# Redesigning a nanobody against a Paracoccaceae endonuclease

Target, endonuclease from Paracoccaceae (possibly one domain of it): MTGLAAEDSVARHYARKGRVIEARRWRGPGGEIDMILREGARLVFVEVKASRSFDAAICRLTRRQIDRICRSAEAYCGAAPDGLLTEMRFDLALVDARGAVRVIENAFDAG

Starting binder, a nanobody, with residues numbered straight along the chain: EVQLVESGGGLVQAGGSLRLSCVASGITSRLYIMAWYRQPPGNERDWVATIFKDGAEYADSVKGRFTVSRDNAKNTLYLQMNSLEPEDTATYYCWDVVDDIWGQGTLVTVSS

Modelled complex:
């Protein structure tokens, strides 16, 4: 599964659920955020991990990636209506070799 | 420095239950993504379960029998193992996924 194919699978997953994708592959000071969802005043920052299986995908998450995602998420929120008071949630979207999607909501937060 | 210490292993008969603990000590910044792995005798480490800030994932072979949980006040990760089978015999390790820190393991032996 390529990274673009994995992100497309996640995007279709959210579309089927009626979720609002506000941005994809957004480049911030900490790096690229794969997907950003809008839930009213809350923003959900999604990291997409793909591998042969869900467990293998989880293993690809690192402290460095979490720190970079969190830094970029803060920058994104700085431009939002509520600024740095914006409610943030960090989700992990796992994609296996078949393109099946499993989302772990609130998988981590900023350290 | 962070250390992970597993305990609770031992000898148990098939069909029995055991609860493993993994205590984190030292300075920790977060223990949100933690995992259990097991290494059967003469084999490689196999994934058992991962717990996130919210939610958990399990290997198919243990789903419904094992439950992972966490007590953040005690910096402790638990693995409740029910309906144990001889195939569950292994050394069980806890792992801090994002910081890449492993415990030294606790041996579980399930007799038939």
């Amino acid at each position: 599964m390529t990274g673009l194919a994995a992100e497309d699978s996640v995007a279709r997953h959210y579309a089927r659920k009626g979720r609002v994708i506000e941005a994809r592959r957004w480049r911030g000071p900490g790096g690229e955020i794969d997907m950003i969802l809008r839930e009213g005043a809350r923003l959900v920052f999604v990291e997409v991990k793909a591998s042969r299986s869900f467990d293998a995908a989880i293993c690809r998450l690192t402290r460095r990636q979490i720190d970079r995602i969190c830094r970029s998420a803060e920058a994104y929120c700085g431009a939002a209506p509520d600024g740095l008071l914006t409610e943030m949630r960090f989700d992990l979207a796992l994609v296996d070799a078949r393109g099946a999607v499993r989302v772990i909501e609130n998988a981590f937060d900023a350290g | 420095e962070v250390q992970l210490v597993e305990s609770g292993g031992g000898l148990v008969q098939a069909g029995g239950s055991l609860r493993l603990s993994c205590v984190a000590s030292g300075i920790t910044s977060r223990l949100y993504i933690m995992a259990w792995y097991r290494q059967p005798p003469g084999n490689e480490r196999d994934w058992v379960a991962t717990i996130f800030k919210d939610g958990a994932e399990y290997a198919d072979s243990v789903k419904g029998r094992f439950t992972v949980s966490r007590d953040n006040a005690k910096n402790t990760l638990y693995l409740q193992m029910n309906s144990l089978e001889p195939e569950d015999t292994a050394t069980y390790y806890c792992w801090d996924v994002v910081d890449d820190i492993w415990g030294q393991g606790t041996l579980v032996t399930v007799s038939s």

The structures and binding effects described here were all computed, not measured, and may be mistaken.

## 1. D54E

This mutant was a better predicted binder than the starting design, and it became the new parent. Residue 54 sits in CDR2 of the binder, facing Asn106 of the target. Asp54 hydrogen-bonded to Asn106 through both its backbone and its side chain, and packed against it. Glu54 did all of that too. Elsewhere, Ile33 lost its packing on Phe108, and Asp99 no longer packed on Arg63. Glu keeps the acid's charge on a slightly longer arm, but the contacts don't explain the gain.

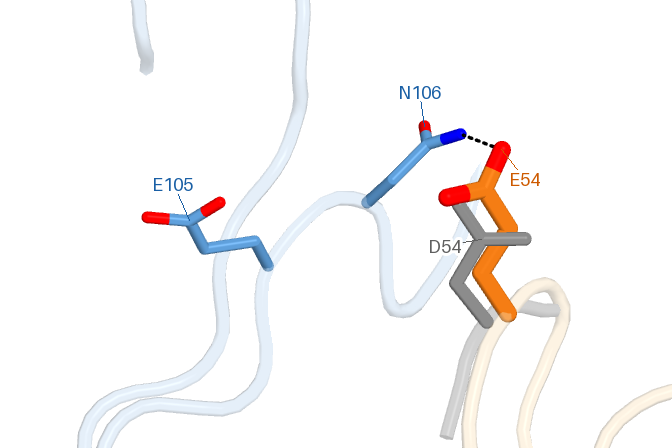
D54E beside the target's Glu105 and Asn106, with the old side chain in gray, the new one in orange and the target in blue. Only one of the repeated predictions is pictured each time, with dashes for its possible hydrogen bonds; some don't hold up in repeat predictions, and the text doesn't count them.

## 2. E54T/E57D

With both edits in CDR2, the mutant was a far poorer predicted binder, so the D54E design stayed the parent. In that parent, Glu54 held Asn106 by hydrogen bonds and packing, while Glu57 packed on Arg102 and Ile104 and formed a salt bridge with Arg102. The model could not place the new side chains reliably, so their contacts can't be read. Thr is shorter than Glu and uncharged, which may have weakened the hold on Asn106, but the two edits were never separated.

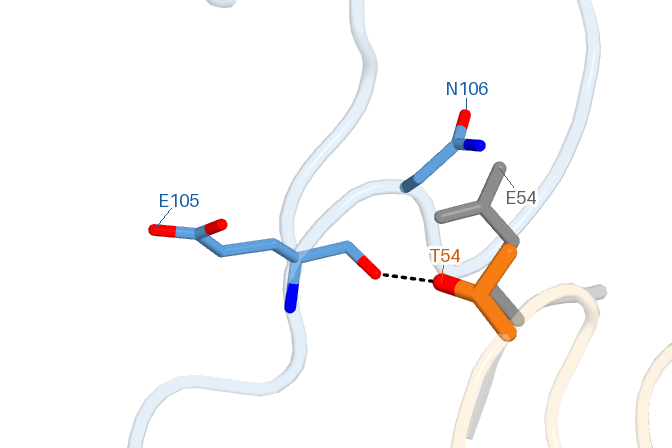
E54T, with Glu105 and Asn106 of the target.

## 3. V97E/D99N

Both edits fall in CDR3, and together they made a far poorer predicted binder; the parent was unchanged. Val97 had made only light contact with Ile58 and Leu61. Glu97 packed on Cys59, and its side chain hydrogen-bonded to the backbone of Arg60 and Leu61. Asp99 had a salt bridge with Arg63, whereas Asn99 only grazed that residue. Asn has no charge to offer Arg63, a likely part of the loss, and the new bonds from Glu97 did not make up for it.

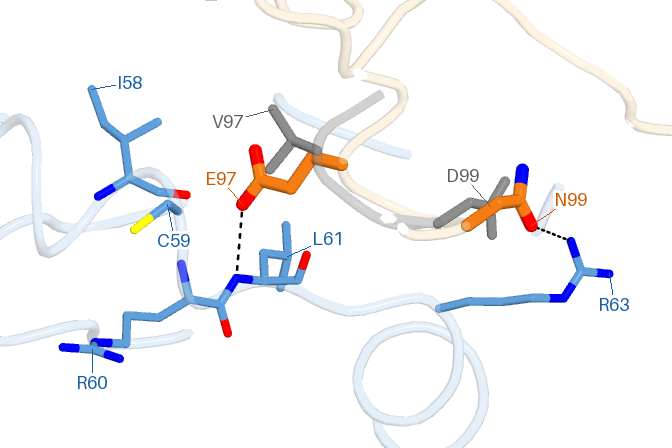
V97E and D99N, with Ile58, Cys59, Arg60, Leu61 and Arg63 of the target.

## 4. K53H/V97W

Compared with the same parent, this mutant was a far poorer predicted binder and was dropped. Lys53, in CDR2, packed on the target's loop from Asn106 to Asp109, shared a backbone hydrogen bond with Ala107 and formed a salt bridge with Asp109. His53 kept the backbone bond and most of the packing but lost the salt bridge. In CDR3, Trp97 gained packing on Leu61, Thr62, Arg63 and Ile66, plus a side-chain hydrogen bond to the backbone of Leu61. Its neighbor Val98, however, lost its backbone bond with Arg63 and its packing on Arg63 and Ile66. Trp's bulk may have pushed Val98 aside.

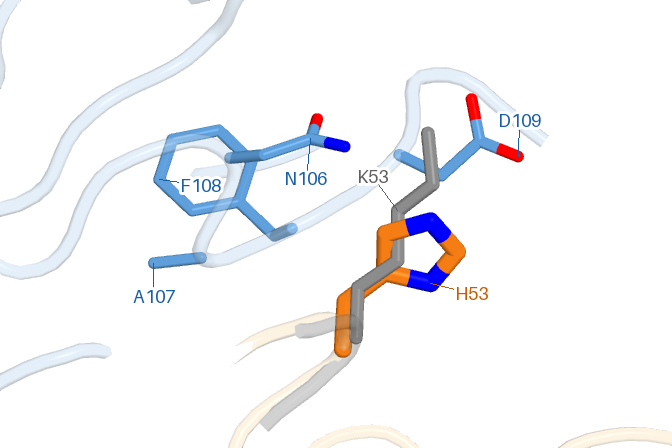
K53H, with Asn106, Ala107, Phe108 and Asp109 of the target.

## 5. F52H/V97L

This pairing of a CDR2 edit with a CDR3 edit gave a far poorer predicted binder, and the parent stood. Phe52 had packed into a greasy patch of the target made by Ile58, Leu92, Ile104 and Ala107. Val97 still made only slight contact with Ile58 and Leu61. Neither new side chain could be placed with any confidence. His is more polar than Phe, so it was probably a worse match for that patch, though Leu97 may also have contributed.

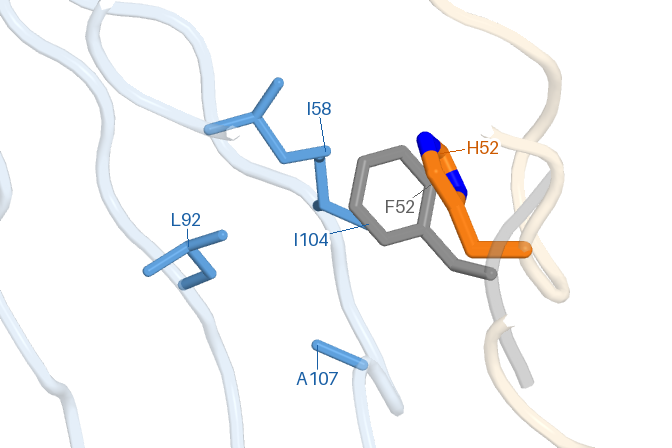
F52H, with Ile58, Leu92, Ile104 and Ala107 of the target.

## 6. Y32K/W95V

Here CDR1 and CDR3 were each edited once, and the result was a far poorer predicted binder than the parent, which was kept. Tyr32 had packed on Ile66 and Phe108, and its side chain hydrogen-bonded to the backbone of Asp109. Lys32 made only faint contact with Asp109. Trp95 had packed on Cys59, while Val95 had no lasting contact. Asp99 did regain packing on Arg63. Both edits gave up a large aromatic side chain, which probably cost contact area, but this trial can't say which mattered more.

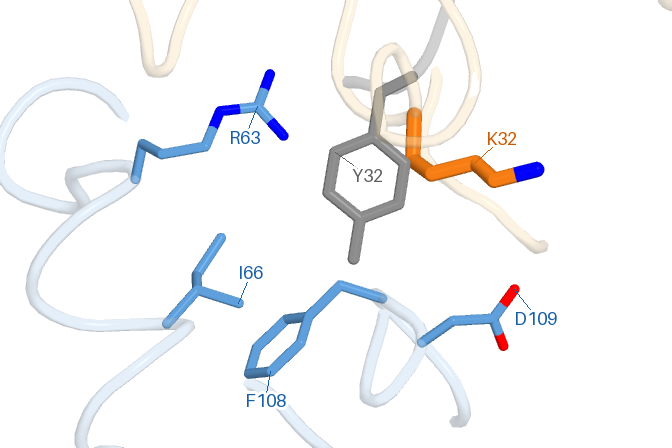
Y32K, with Arg63, Ile66, Phe108 and Asp109 of the target.

## 7. S29R/R30K

These two neighboring CDR1 edits gave a better predicted binder, which replaced the parent. Ser29 had made no lasting contact, and Arg30 had only brushed Gly111. Arg29 formed a salt bridge with Asp67 and packed on Arg63, despite the like charges there. Lys30 packed on Gly111, and its backbone hydrogen-bonded to Arg63. Tyr32 also gained packing on Asp109. The new charge pair with Asp67 is a plausible source of the gain, though the edits were made together.

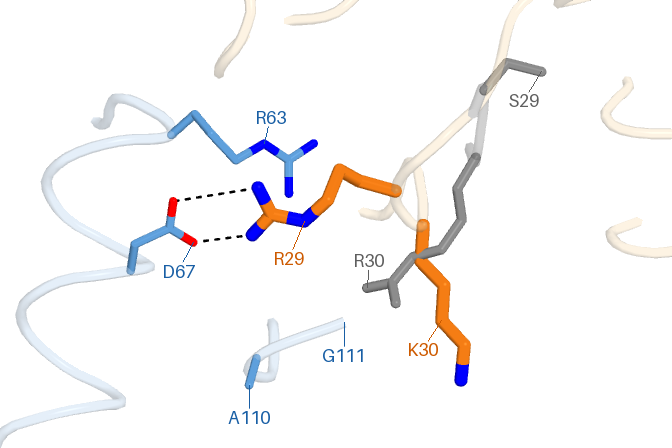
S29R and R30K, with the old binder laid onto the new pose and the target's Arg63, Asp67, Ala110 and Gly111 shown.

## 8. F52L/V97L

Measured against the new parent, this mutant was a far poorer predicted binder and went no further. Phe52 had been packing on Ile58, Ile104 and Ala107, and Val97 on Ile58. Once again the model gave no dependable position for either replacement. Leu52 is greasy like Phe but smaller and without a ring, so it may have filled the patch less well. Leu97 was present in this failure and in trial 5, so position 52 can't take all the blame.

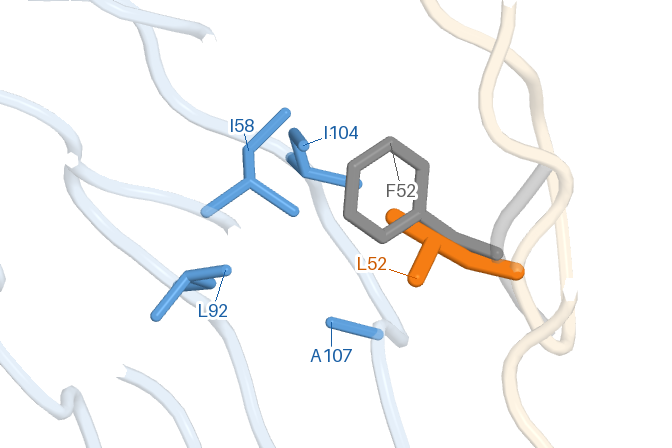
F52L, with Ile58, Leu92, Ile104 and Ala107 of the target.

## 9. R29V/V97G

One edit in CDR1 and one in CDR3 produced a far poorer predicted binder, leaving the parent in place. Val29 lost everything Arg29 had: the salt bridge with Asp67 and the packing on Arg63. Gly97 gave up packing on Ile58 for a slight touch on Leu61. Glu57 also stopped packing on Arg102, and Val98 on Leu61 and Thr62. Val can't pair with Asp67's charge and Gly has no side chain to pack, so both edits could have hurt.

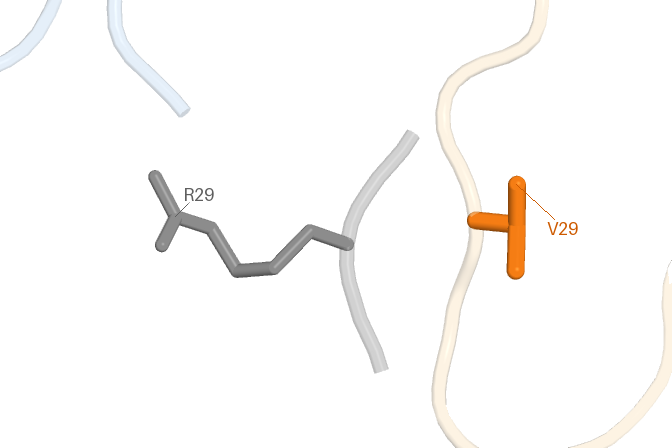
R29V, with the old binder laid onto the new pose; no target residue lies close enough to be drawn.

## 10. Y32K

Tested alone this time, the CDR1 edit gave a far poorer predicted binder, and the parent remained. Tyr32 had packed on Phe108 and Asp109 and hydrogen-bonded to Asp109; Lys32 held nothing steadily. Lys53 gained a hydrogen bond to Asn106, but Val98 lost its packing on Leu61 and Thr62. Lys lacks an aromatic ring to lay against Phe108, a likely reason for the drop. This edit was damaging by itself, so the effect of W95V in trial 6 stays unknown.

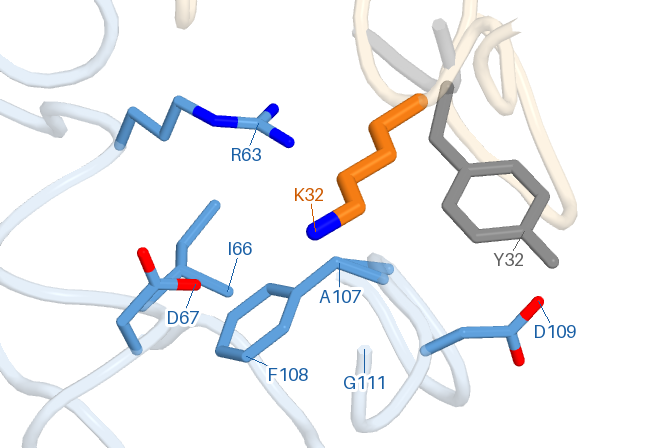
Y32K on its own, with Arg63, Ile66, Asp67, Ala107, Phe108, Asp109 and Gly111 of the target.

## 11. E57I/V97I

Together, these CDR2 and CDR3 edits made a better predicted binder, and the mutant became the parent. Glu57 had packed on Arg102 and Ile104 and formed a salt bridge with Arg102. Ile57 gave up that salt bridge and the contact with Ile104, kept its packing on Arg102 and added Ile58. Ile97 packed on Ile58, as Val97 had. Arg29 also gained a side-chain hydrogen bond to the backbone of Ala110. Greasy side chains suit Ile58, which may have outweighed the lost charge pair, but the edits' shares are unknown.

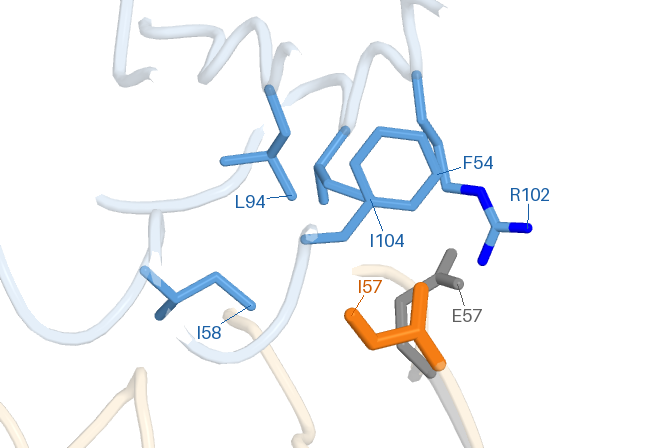
E57I, with Phe54, Ile58, Leu94, Arg102 and Ile104 of the target.

## 12. Y32F/I97L

This mutant was a poorer predicted binder, though not drastically so, and the parent held. Phe32 kept Tyr's packing on Phe108 and Asp109 and added Gly111, but lost the hydrogen bond to Asp109. Leu97 stayed on Ile58 and reached Leu61 as well. Arg29 lost both its salt bridge with Asp67 and its bond to Ala110, and Ile33 came off Phe108. Phe has no hydroxyl to bond with Asp109, which may account for part of the drop.

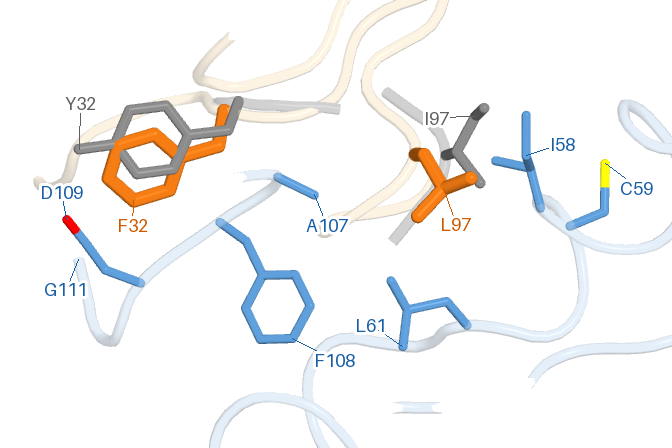
Y32F and I97L, with Ile58, Cys59, Leu61, Ala107, Phe108, Asp109 and Gly111 of the target.

## 13. F52M/V98D

A CDR2 edit and a CDR3 edit combined into a far poorer predicted binder, so the parent carried on. Met52 kept all of Phe52's contacts and added Leu92. Val98 had packed on Leu61, Thr62, Arg63 and Ile66 and shared a backbone hydrogen bond with Arg63. Asp98 replaced all of that with a salt bridge to Arg63. Several CDR1 contacts also disappeared, while Trp47 and Ile57 gained some packing. A charged acid is a poor match for Leu61 and Ile66, so V98D looks the likelier culprit, though that was not isolated.

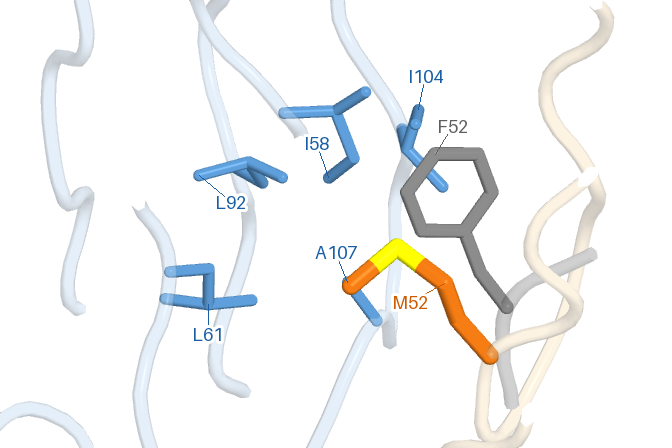
F52M, with Ile58, Leu61, Leu92, Ile104 and Ala107 of the target.

## 14. R29L/E54L

Swapping these CDR1 and CDR2 residues for Leu gave a far poorer predicted binder; the parent was retained. Arg29's salt bridge with Asp67, its bond to Ala110 and its packing on Arg63 all vanished. So did every contact between Glu54 and Asn106. Nearby, Ile33 lost Phe108, Phe52 lost Ala107, and Lys53 lost its backbone bond with Ala107. Leu can neither pair with Asp67 nor hydrogen-bond to Asn106 through its side chain, which probably explains much of the damage.

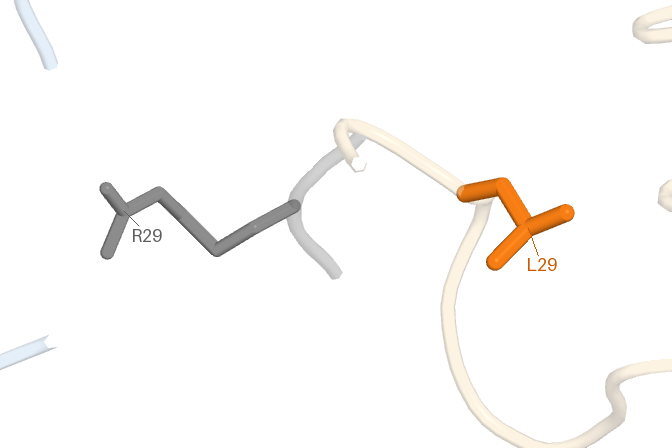
R29L, with the old binder laid onto the new pose; no target residue lies close enough to be drawn.

## 15. D99E

This single CDR3 edit gave a poorer predicted binder, and the parent was kept. Glu99 preserved the salt bridge that Asp99 had made with Arg63. The recorded losses were in CDR1, where Arg29 no longer bonded to Ala110 and Lys30's backbone no longer bonded to Arg63. Glu carries the same charge but is longer, so it may have needed a small shift that disturbed those contacts.

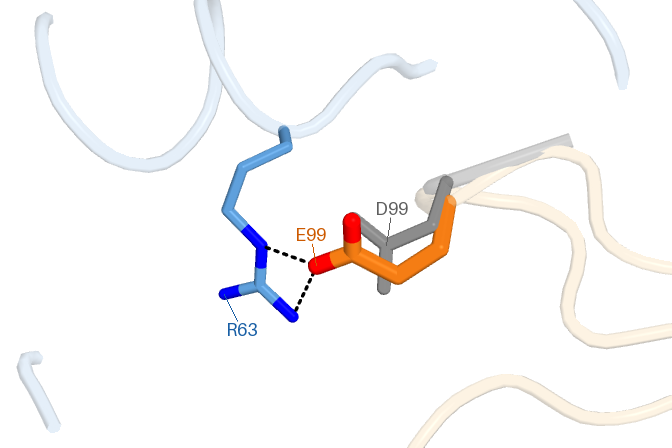
D99E, with Arg63 of the target.

## 16. K30Y/K53R

The last mutant, edited in CDR1 and CDR2, was a poorer predicted binder and did not displace the parent. Lys30 had packed on Gly111 and hydrogen-bonded to Arg63 through its backbone, whereas Tyr30 only skimmed Arg63. Arg53 kept every contact of Lys53, including the salt bridge with Asp109, and added a hydrogen bond to Asn106. The visible losses are therefore at position 30, though the trial doesn't separate the two edits.

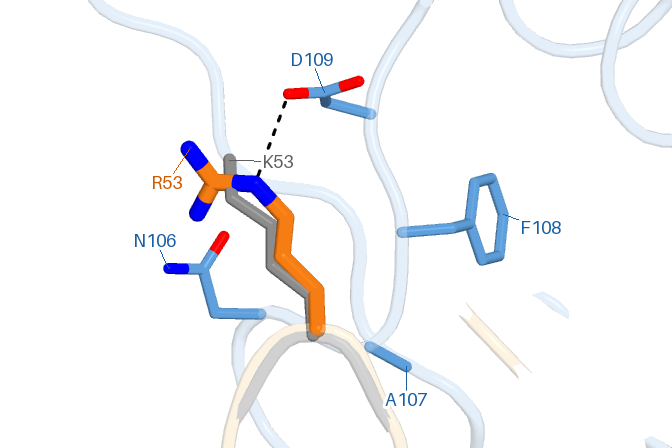
K53R, with Asn106, Ala107, Phe108 and Asp109 of the target.

## The final design

The best design overall was the mutant from trial 11, which carries S29R, R30K, D54E, E57I and V97I. It was a far better predicted binder than the starting design.

Final binder: EVQLVESGGGLVQAGGSLRLSCVASGITRKLYIMAWYRQPPGNERDWVATIFKEGAIYADSVKGRFTVSRDNAKNTLYLQMNSLEPEDTATYYCWDIVDDIWGQGTLVTVSS

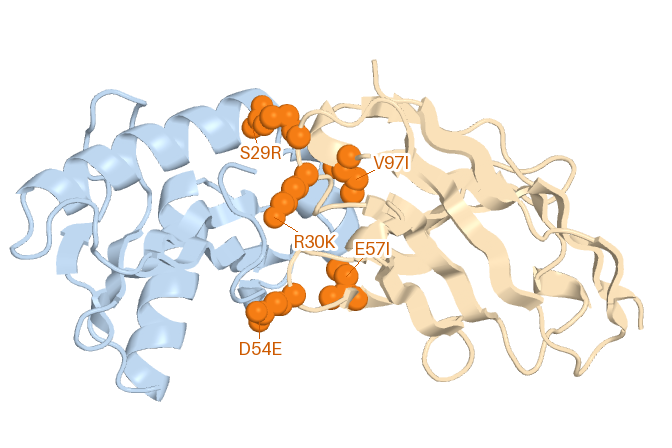
The whole final complex, with the target in pale blue, the binder in pale orange and the side chains that differ from the start as orange spheres.

## What this target wants from a binder

The predictions favor a binder that is greasy in the middle and carries well-placed charges around it. Around Ile58, they favor Phe at 52 and Ile at 57 and 97. His, Leu and Met at 52 all fared badly, but always alongside a second edit. At 97, Val and Ile appeared in the better designs, while Glu, Trp, Gly and Leu appeared only in poorer ones, again never alone. Val98 suits the greasy stretch around Leu61 and Ile66, where an acid is best avoided.

Tyr32 is the clearest case: Lys was far poorer there even as a lone edit, and Phe, tested with I97L, also did worse. An aromatic ring that can also hydrogen-bond seems to be what Phe108 and Asp109 favor.

Charge matters at the edges. The predictions favor Arg at 29 to meet Asp67, Lys at 53 to meet Asp109, and an acid at 54 beside Asn106, with Glu better than Asp in a direct test. At 99, Asp is favored opposite Arg63, and the longer Glu was poorer even though it kept the salt bridge. Lys30 is best left alone until its swap to Tyr is tested separately.